# Side-chain choices for a minibinder against a plant FAS1 domain

An aspartate stands out in this binding site, a negative charge on a surface rich in phenylalanine, leucine and isoleucine. It belongs to the target, the FAS1 domain of fasciclin-like arabinogalactan protein 21 from Arabidopsis thaliana. All structures and binding outcomes here are computed predictions, so experiments might show something different.

Target sequence: TLFAIEDASFFNTSSLHPLFLKQLLHYHTLPLMLSMDDLLKKPQGTCLPTLLHHKSVQISTVNQESRTAEVNHVRITHPDMFLGDSLVIHGVIGPFSPL

Starting minibinder, 83 residues: SNFKLLNKGIEFVKKIIKENGGKIDLLKLRELMYGRLDEAVEKGLMSKEIKEVLKKVYKKFPKNFSSRFIQIFLLYAILREEQ

Here is the predicted structure of the unmutated complex.
Amino acid sequence: TLFAIEDASFFNTSSLHPLFLKQLLHYHTLPLMLSMDDLLKKPQGTCLPTLLHHKSVQISTVNQESRTAEVNHVRITHPDMFLGDSLVIHGVIGPFSPL
Amino acid sequence: SNFKLLNKGIEFVKKIIKENGGKIDLLKLRELMYGRLDEAVEKGLMSKEIKEVLKKVYKKFPKNFSSRFIQIFLLYAILREEQ
């Protein structure tokens, strides 16, 4: 699962540094394929592993009635933006902190 | 070697920006990168299978998420290097 960051938060000239990009992309990618329905079924507070070694993210808010969720207190703005056989993408309003 | 494909992917993006005057909006950059997917495969930045995934992603992304196409492009370069 990839949490793809909105344009205003991702692309400035400093974001093209290779080490920073690798860490950012790995931190926003989970080895699990989790649709929005899958995320909403998990208990609030659930921790999920990322591709960044030693870093996990937390499902910080879940509201099944409004079908909204936050990861590391960052709002999912475009759930299930892409649902493929090997890739799930959700849009988030900004990068996970702290990086 | 750890960052060889990522650096190539970044240079691929930087070359497109330079060819267009050194500054380019993200929607235009996304369009130019999409038009060069075959070149990216030839340069070893991604497989043909990944190219097809990126084509599907491109059709689904809203205009204000143009950087997400670039993110996925770079992520697949990183993942290919790690295999």

The binder's helix 4 forms the center of the starting interface, reaching from target Asp7 to target Lys22 and His26. Each trial makes one substitution in the parent sequence, the best design so far. A substitution is carried forward only where stated.

## Trial 1: p.Pro62Ala

Binder Pro62 lies in a loop, resting against target Met81. Is p.Pro62Ala likely to harm binding?

Result: Yes, it is predicted to be harmful. The variant cannot be placed reliably on the target, so its contacts are unknown. Proline restricts the backbone, and alanine may leave this loop too flexible.

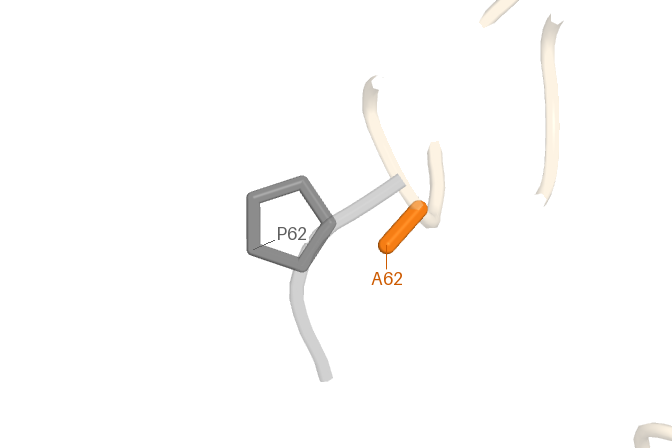
Close-up of p.Pro62Ala with the old binder laid onto the new pose, the old side chain gray and the new one orange; target residues, otherwise blue, are too distant to be drawn. Throughout, dashed lines are the polar contacts of just the one model drawn; some don't hold up in repeat predictions, and the text doesn't count them.

## Trial 2: p.Leu6Tyr

Binder Leu6, in helix 1, touches target Pro18 and Lys22. Does the p.Leu6Tyr variant lose affinity for the target?

Result: Probably yes, though the predicted loss is uncertain. No dependable model of the complex emerges. A long, rigid aromatic side chain may fit here less easily than leucine.

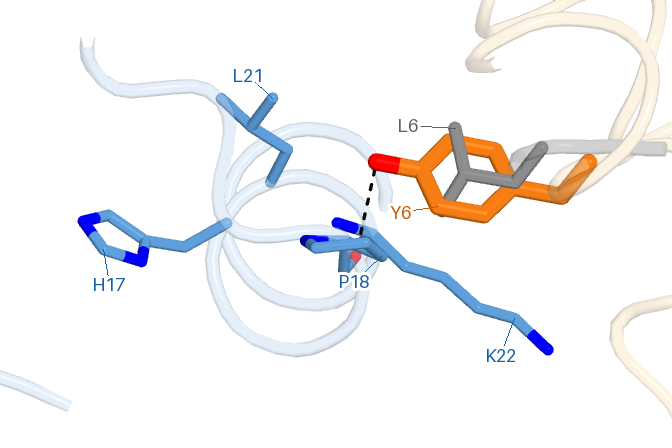
The p.Leu6Tyr site with target His17, Pro18, Leu21 and Lys22.

## Trial 3: p.Asn64Trp

Binder Asn64, a loop residue, only grazes target Glu6 and Asp7. Is p.Asn64Trp a gain, a loss or a wash?

Result: Probably a loss, as modelled. The variant's placement is unresolved, but a bulky indole may be a poor neighbor for these acidic residues.

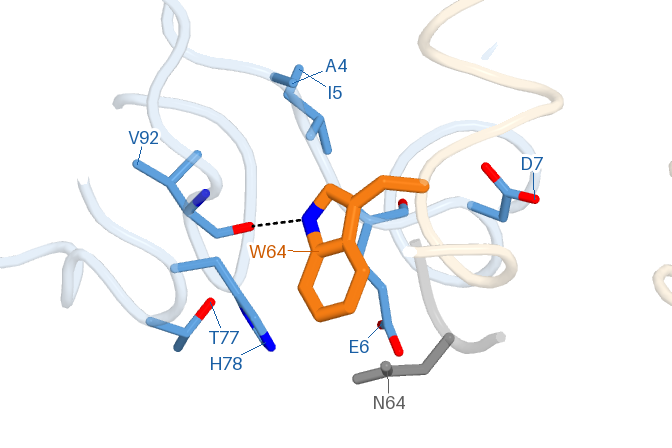
The p.Asn64Trp site, with the old binder laid onto the new pose, near target Glu6, Asp7 and His78.

## Trial 4: p.Leu26Ile

From helix 2, binder Leu26 leans on target Asp7 and Phe11. Would p.Leu26Ile strengthen the binder's grip?

Result: No, predicted binding stays roughly where it was. The new contacts are uncertain, though the similar size and hydrophobicity of these isomers could explain the tolerance.

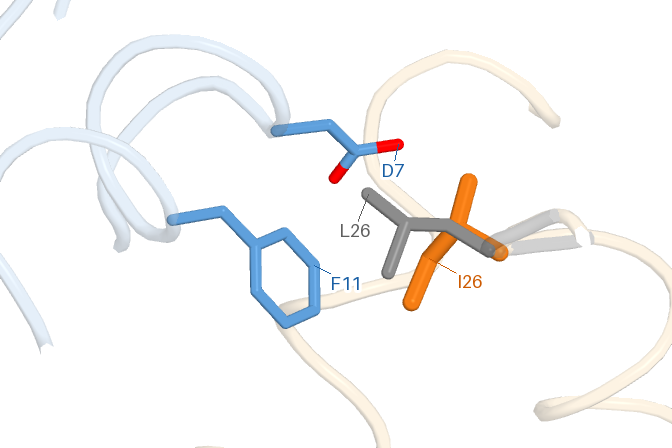
The p.Leu26Ile site beside target Asp7 and Phe11.

## Trial 5: p.Gln71Leu

Binder Gln71, in helix 4, hydrogen-bonds to the backbone of target Ile5 and touches target Phe10 and Leu25. How is p.Gln71Leu expected to compare with the parent sequence?

Result: Binding is predicted to be comparable. There is no trustworthy geometry to inspect. Leucine cannot make the side-chain hydrogen bond, but it may compensate through hydrophobic contact.

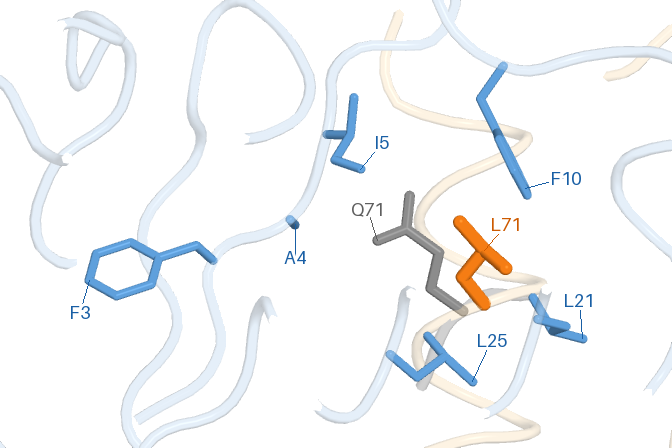
The p.Gln71Leu site with target Ile5, Phe10 and Leu25.

## Trial 6: p.Phe65Tyr

Binder Phe65, in helix 4, lies against target His78 and Met81. Is p.Phe65Tyr likely to harm binding?

Result: No, it is predicted to be neutral. Tyrosine keeps those contacts and adds a hydrogen bond to target His78. Meanwhile, binder Ser67 leaves target Phe10 and binder Ile72 leaves target Leu2, which may offset the new bond.

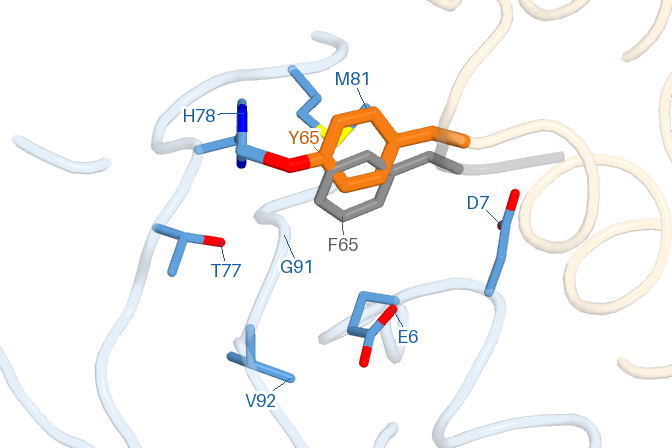
The p.Phe65Tyr site with target residues including His78 and Met81.

## Trial 7: p.Lys14Trp

Binder Lys14, in helix 1, contacts target Leu16. Does the p.Lys14Trp variant lose affinity?

Result: No, computed affinity is preserved. The model does not settle on a bound arrangement, so it is unclear whether the larger hydrophobic surface reaches the target.

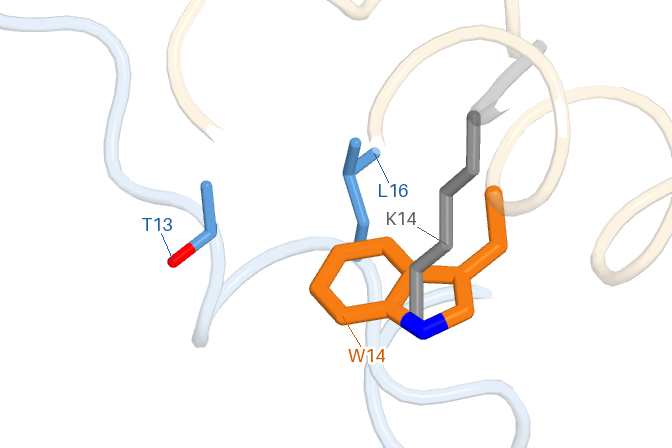
The p.Lys14Trp site near target Thr13 and Leu16.

## Trial 8: p.Asn7Met

Binder Asn7, also in helix 1, rests on target Pro18. Is p.Asn7Met a gain, a loss or a wash?

Result: A predicted loss. No reliable contacts are available to explain it. The position may be partly exposed to water and better served by a polar side chain.

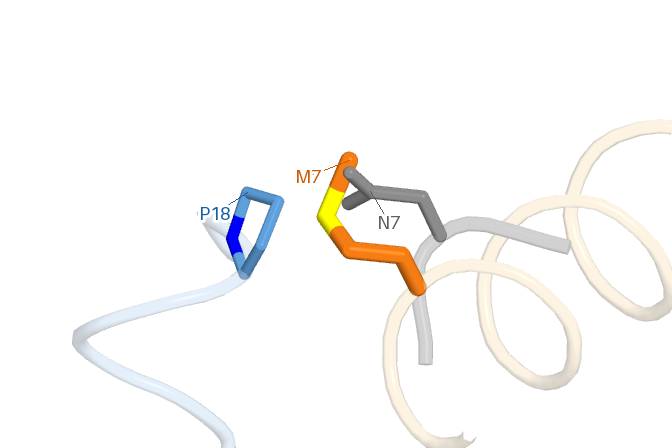
The p.Asn7Met site beside target Pro18.

## Trial 9: p.Ile72Trp

Binder Ile72, in helix 4, meets target Leu2 and Ile89. Would p.Ile72Trp tighten the grip?

Result: No, modelled binding is about unchanged. The ring's position is uncertain. This hydrophobic patch may accept extra bulk without rewarding it.

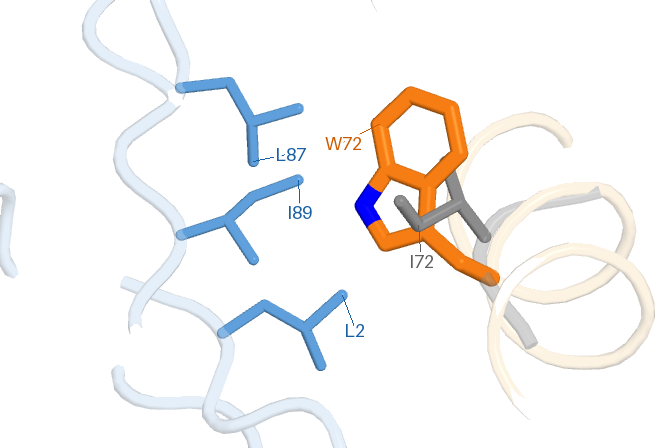
The p.Ile72Trp site with target Leu2, Leu87 and Ile89.

## Trial 10: p.Arg68Tyr

Binder Arg68, in helix 4, hydrogen-bonds to the backbone of target Ala4 and Ile5. It also presses against them and against target Glu6, Met81 and Gly91. What is the expected outcome of p.Arg68Tyr?

Result: Predicted binding improves, and this variant becomes the parent sequence. The tyrosine makes no consistent target contact, so its own interactions do not explain the gain. Binder Pro62 now touches target His78, while binder Asn64 meets target Glu6 and forms a backbone-to-backbone hydrogen bond with target Asp7. Binder Lys60 and Ile72 lose target Phe82 and Leu2, respectively. Replacing arginine may let the loop settle closer, or avoid the cost of partly burying a charge.

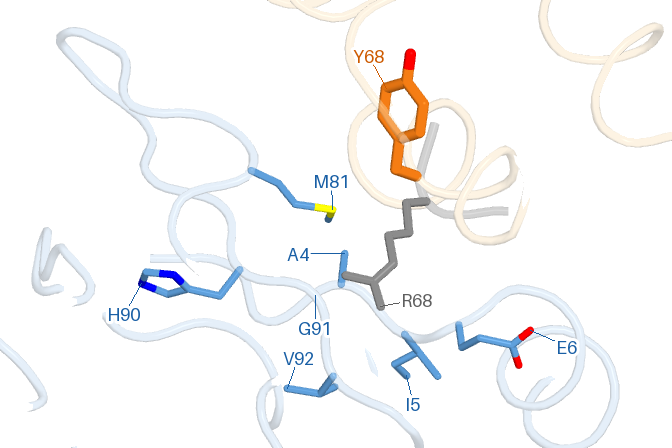
The p.Arg68Tyr site with target Ala4, Ile5, Glu6, Met81 and Gly91.

## Trial 11: p.Ser1Trp

Ser1, at the binder's N-terminus, just brushes target Lys22. Is p.Ser1Trp likely to harm binding?

Result: Yes, it is predicted to be slightly harmful. Tryptophan engages target Lys22 no more than serine does. Farther away, binder Ser67 and Tyr68 gain contacts while binder Asn64 and Phe65 lose some, leaving no clear cause for the small decline.

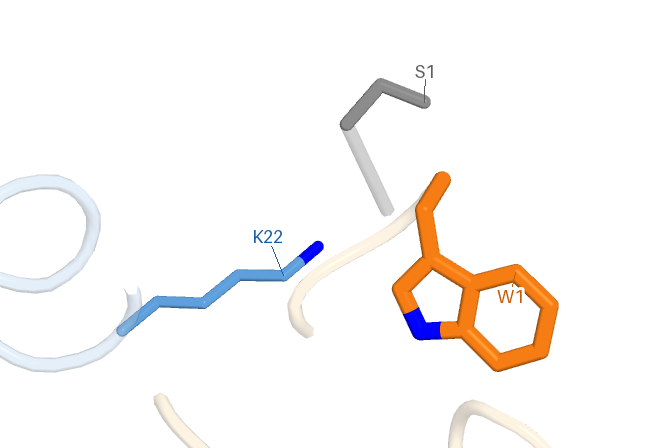
The p.Ser1Trp site near target Lys22.

## Trial 12: p.Asn7Glu

In the current parent sequence, binder Asn7 only skims target Pro18. Does the p.Asn7Glu variant lose affinity?

Result: No, predicted affinity is preserved. Glutamate rests more fully on target Pro18, with mixed gains and losses elsewhere. Together with the methionine result, this suggests that the position suits polar residues, although the two trials have different parent sequences.

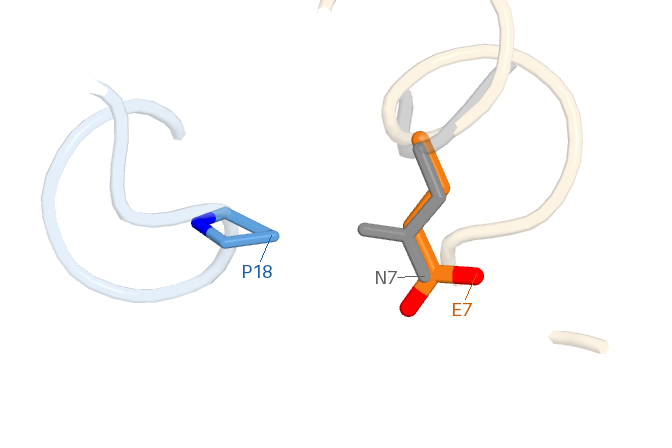
The p.Asn7Glu site beside target Pro18.

## Trial 13: p.Phe61Asp

Binder Phe61, in the loop before helix 4, sits on the hydrophobic target residues Met81, Phe82 and Ile89. Is p.Phe61Asp a gain, a loss or a wash?

Result: A large predicted gain, and the variant becomes the parent sequence. Aspartate touches and hydrogen-bonds to target His78, despite lying near the like charge of target Glu6. In helix 3, binder Val53 gains target Leu87 and binder Val57 shifts from target Phe82 to Met81. Binder Ile10 also gains target Leu16, while binder Phe3 and Pro62 lose target Leu19 and His78, respectively. A plausible reading is that the loop finds a polar anchor, while removing the ring lets helix 3 sit better on the hydrophobic patch.

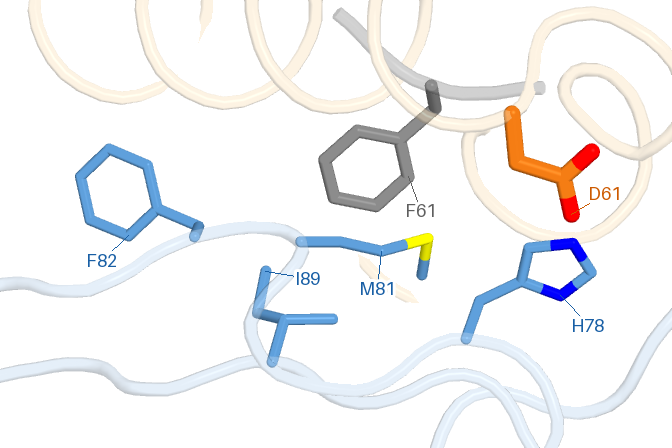
The p.Phe61Asp site with target His78, Met81, Phe82 and Ile89.

## Trial 14: p.Ser67Val

Binder Ser67, in helix 4, hydrogen-bonds to the backbone of target Ile5 and to both the backbone and side chain of target Asp7. It also touches target Phe10. Would p.Ser67Val strengthen the grip?

Result: No, computed binding stays about level. Valine trades those interactions for contact with target Glu6, Ala8 and Phe11. Binder Leu26 and Asn64 also release target Asp7, while binder Tyr68 gains a hydrogen bond to target Glu6. The new interactions seem to balance the lost ones.

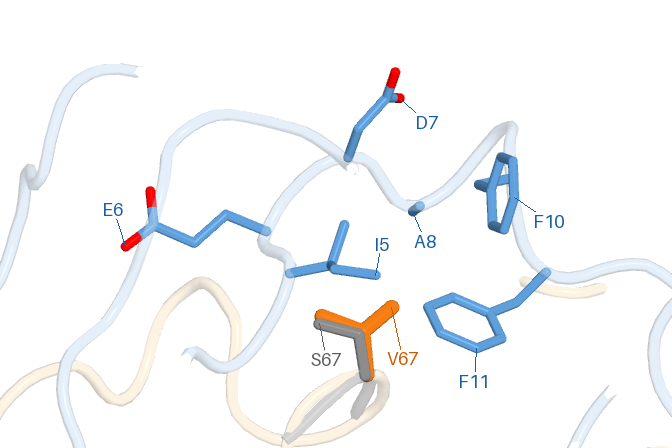
The p.Ser67Val site with target Ile5, Glu6, Asp7, Ala8 and Phe11.

## Trial 15: p.Asn64Lys

In the loop, binder Asn64 now lies against target Glu6 and Asp7 and hydrogen-bonds to the latter's backbone. How is p.Asn64Lys expected to compare with the parent sequence?

Result: Predicted binding is greatly impaired. Lysine forms a salt bridge with target Glu6 and a hydrogen bond to target His78, but both it and binder Leu26 lose contact with target Asp7. Similar losses are tolerated in trial 14, so they are unlikely to be the whole explanation. Since tryptophan also probably hurts here, the loop may need a compact residue to sit properly.

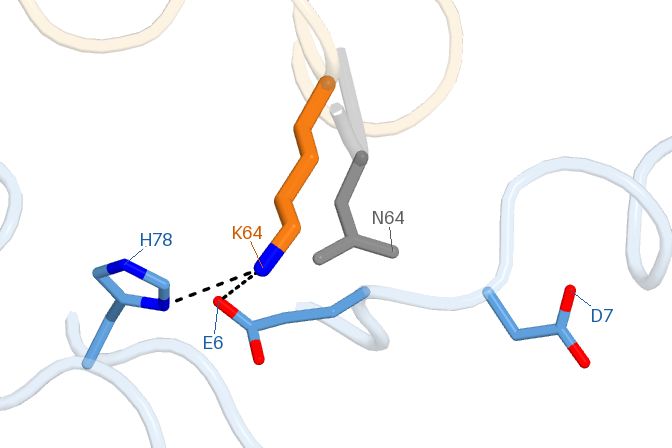
The p.Asn64Lys site with target Glu6, Asp7 and His78.

## Trial 16: p.Leu75Met

Binder Leu75, in helix 4, contacts target Leu2 and Leu25. Is p.Leu75Met likely to harm binding?

Result: No, the prediction is neutral. Methionine keeps target Leu25 but loses target Leu2, suggesting that another hydrophobic side chain of similar size is adequate.

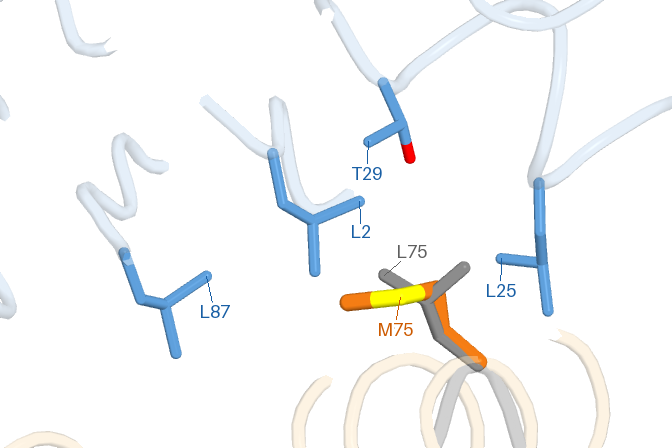
The p.Leu75Met site with target Leu2, Leu25, Thr29 and Leu87.

## Trial 17: p.Gln71Thr

Binder Gln71 still hydrogen-bonds to the backbone of target Ile5, and it touches target Ala4, Ile5, Phe10 and Leu25. Does the p.Gln71Thr variant lose affinity?

Result: Yes, predicted affinity falls. Threonine touches target Leu2, Ala4 and Leu25 but misses Ile5 and Phe10, and binder Leu26 and Asn64 let go of target Asp7. Leucine is tolerated in an earlier parent sequence, so the missing hydrogen bond is probably not the only cause. Threonine may be too short, and its branching next to the backbone suits a helix less well.

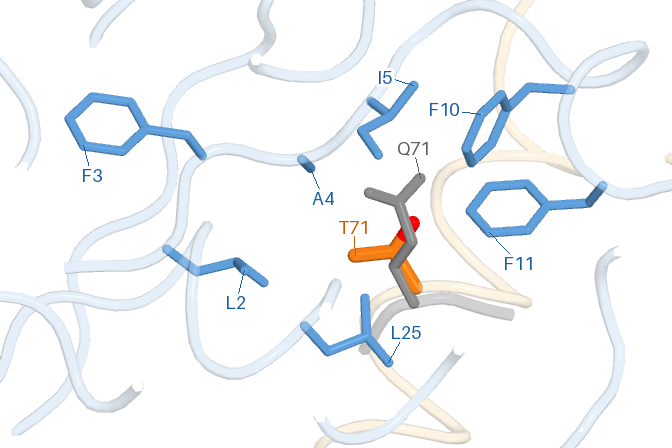
The p.Gln71Thr site with target Leu2, Ala4, Ile5, Phe10 and Leu25.

## Trial 18: p.Ile24Leu

Binder Ile24, in the loop before helix 2, touches target Phe11. Is p.Ile24Leu a gain, a loss or a wash?

Result: A slight predicted gain, and the substitution is carried forward. Leucine has no persistent contact with the target, so the contacts do not explain the improvement.

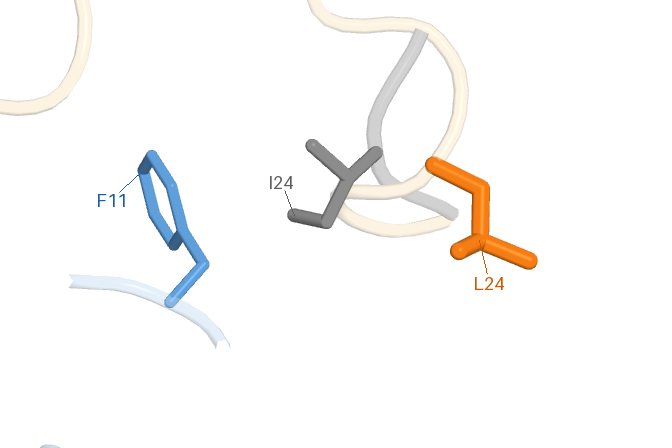
The p.Ile24Leu site near target Phe11.

## The resulting design

The best design combines p.Arg68Tyr, p.Phe61Asp and p.Ile24Leu, and is predicted to bind far better than the starting design.

Final sequence: SNFKLLNKGIEFVKKIIKENGGKLDLLKLRELMYGRLDEAVEKGLMSKEIKEVLKKVYKKDPKNFSSYFIQIFLLYAILREEQ

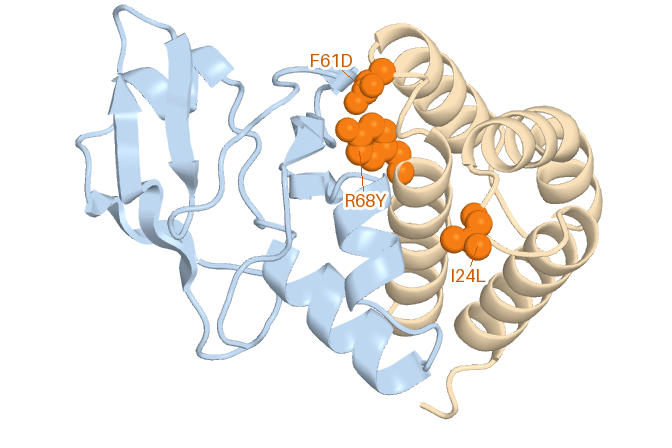
The whole final complex, with the target pale blue, the binder pale orange and the side chains that differ from the start as orange spheres.

## What this target wants from a binder

The predictions favor a largely hydrophobic face on helix 4. Binder Ile70, Ile72, Leu75, Tyr76 and Ile78 together cover target Leu2, Phe10, Phe11, Leu25, Leu87 and Ile89. Tyrosine is preferred to arginine at binder position 68, and in the final complex it touches target Ala4, Met81 and Gly91. Binder position 71 appears to need the reach of glutamine or leucine.

Polar contacts flank this face. Binder Glu82, which no trial tests, forms a salt bridge with target Lys22. Binder Ser67 hydrogen-bonds to target Asp7, although valine does about as well.

In the binder's preceding loop, the predictions favor compact residues: aspartate at 61 facing target His78, proline at 62, and asparagine at 64 beside the backbone of target Asp7. Leucine has a slight edge over isoleucine at binder position 24.

The predictions argue most strongly against lysine at binder position 64, despite its salt bridge. They also disfavor alanine at 62, threonine at 71 and methionine at 7. Added aromatic bulk at binder positions 1, 6, 14, 64 and 72 brings no predicted benefit.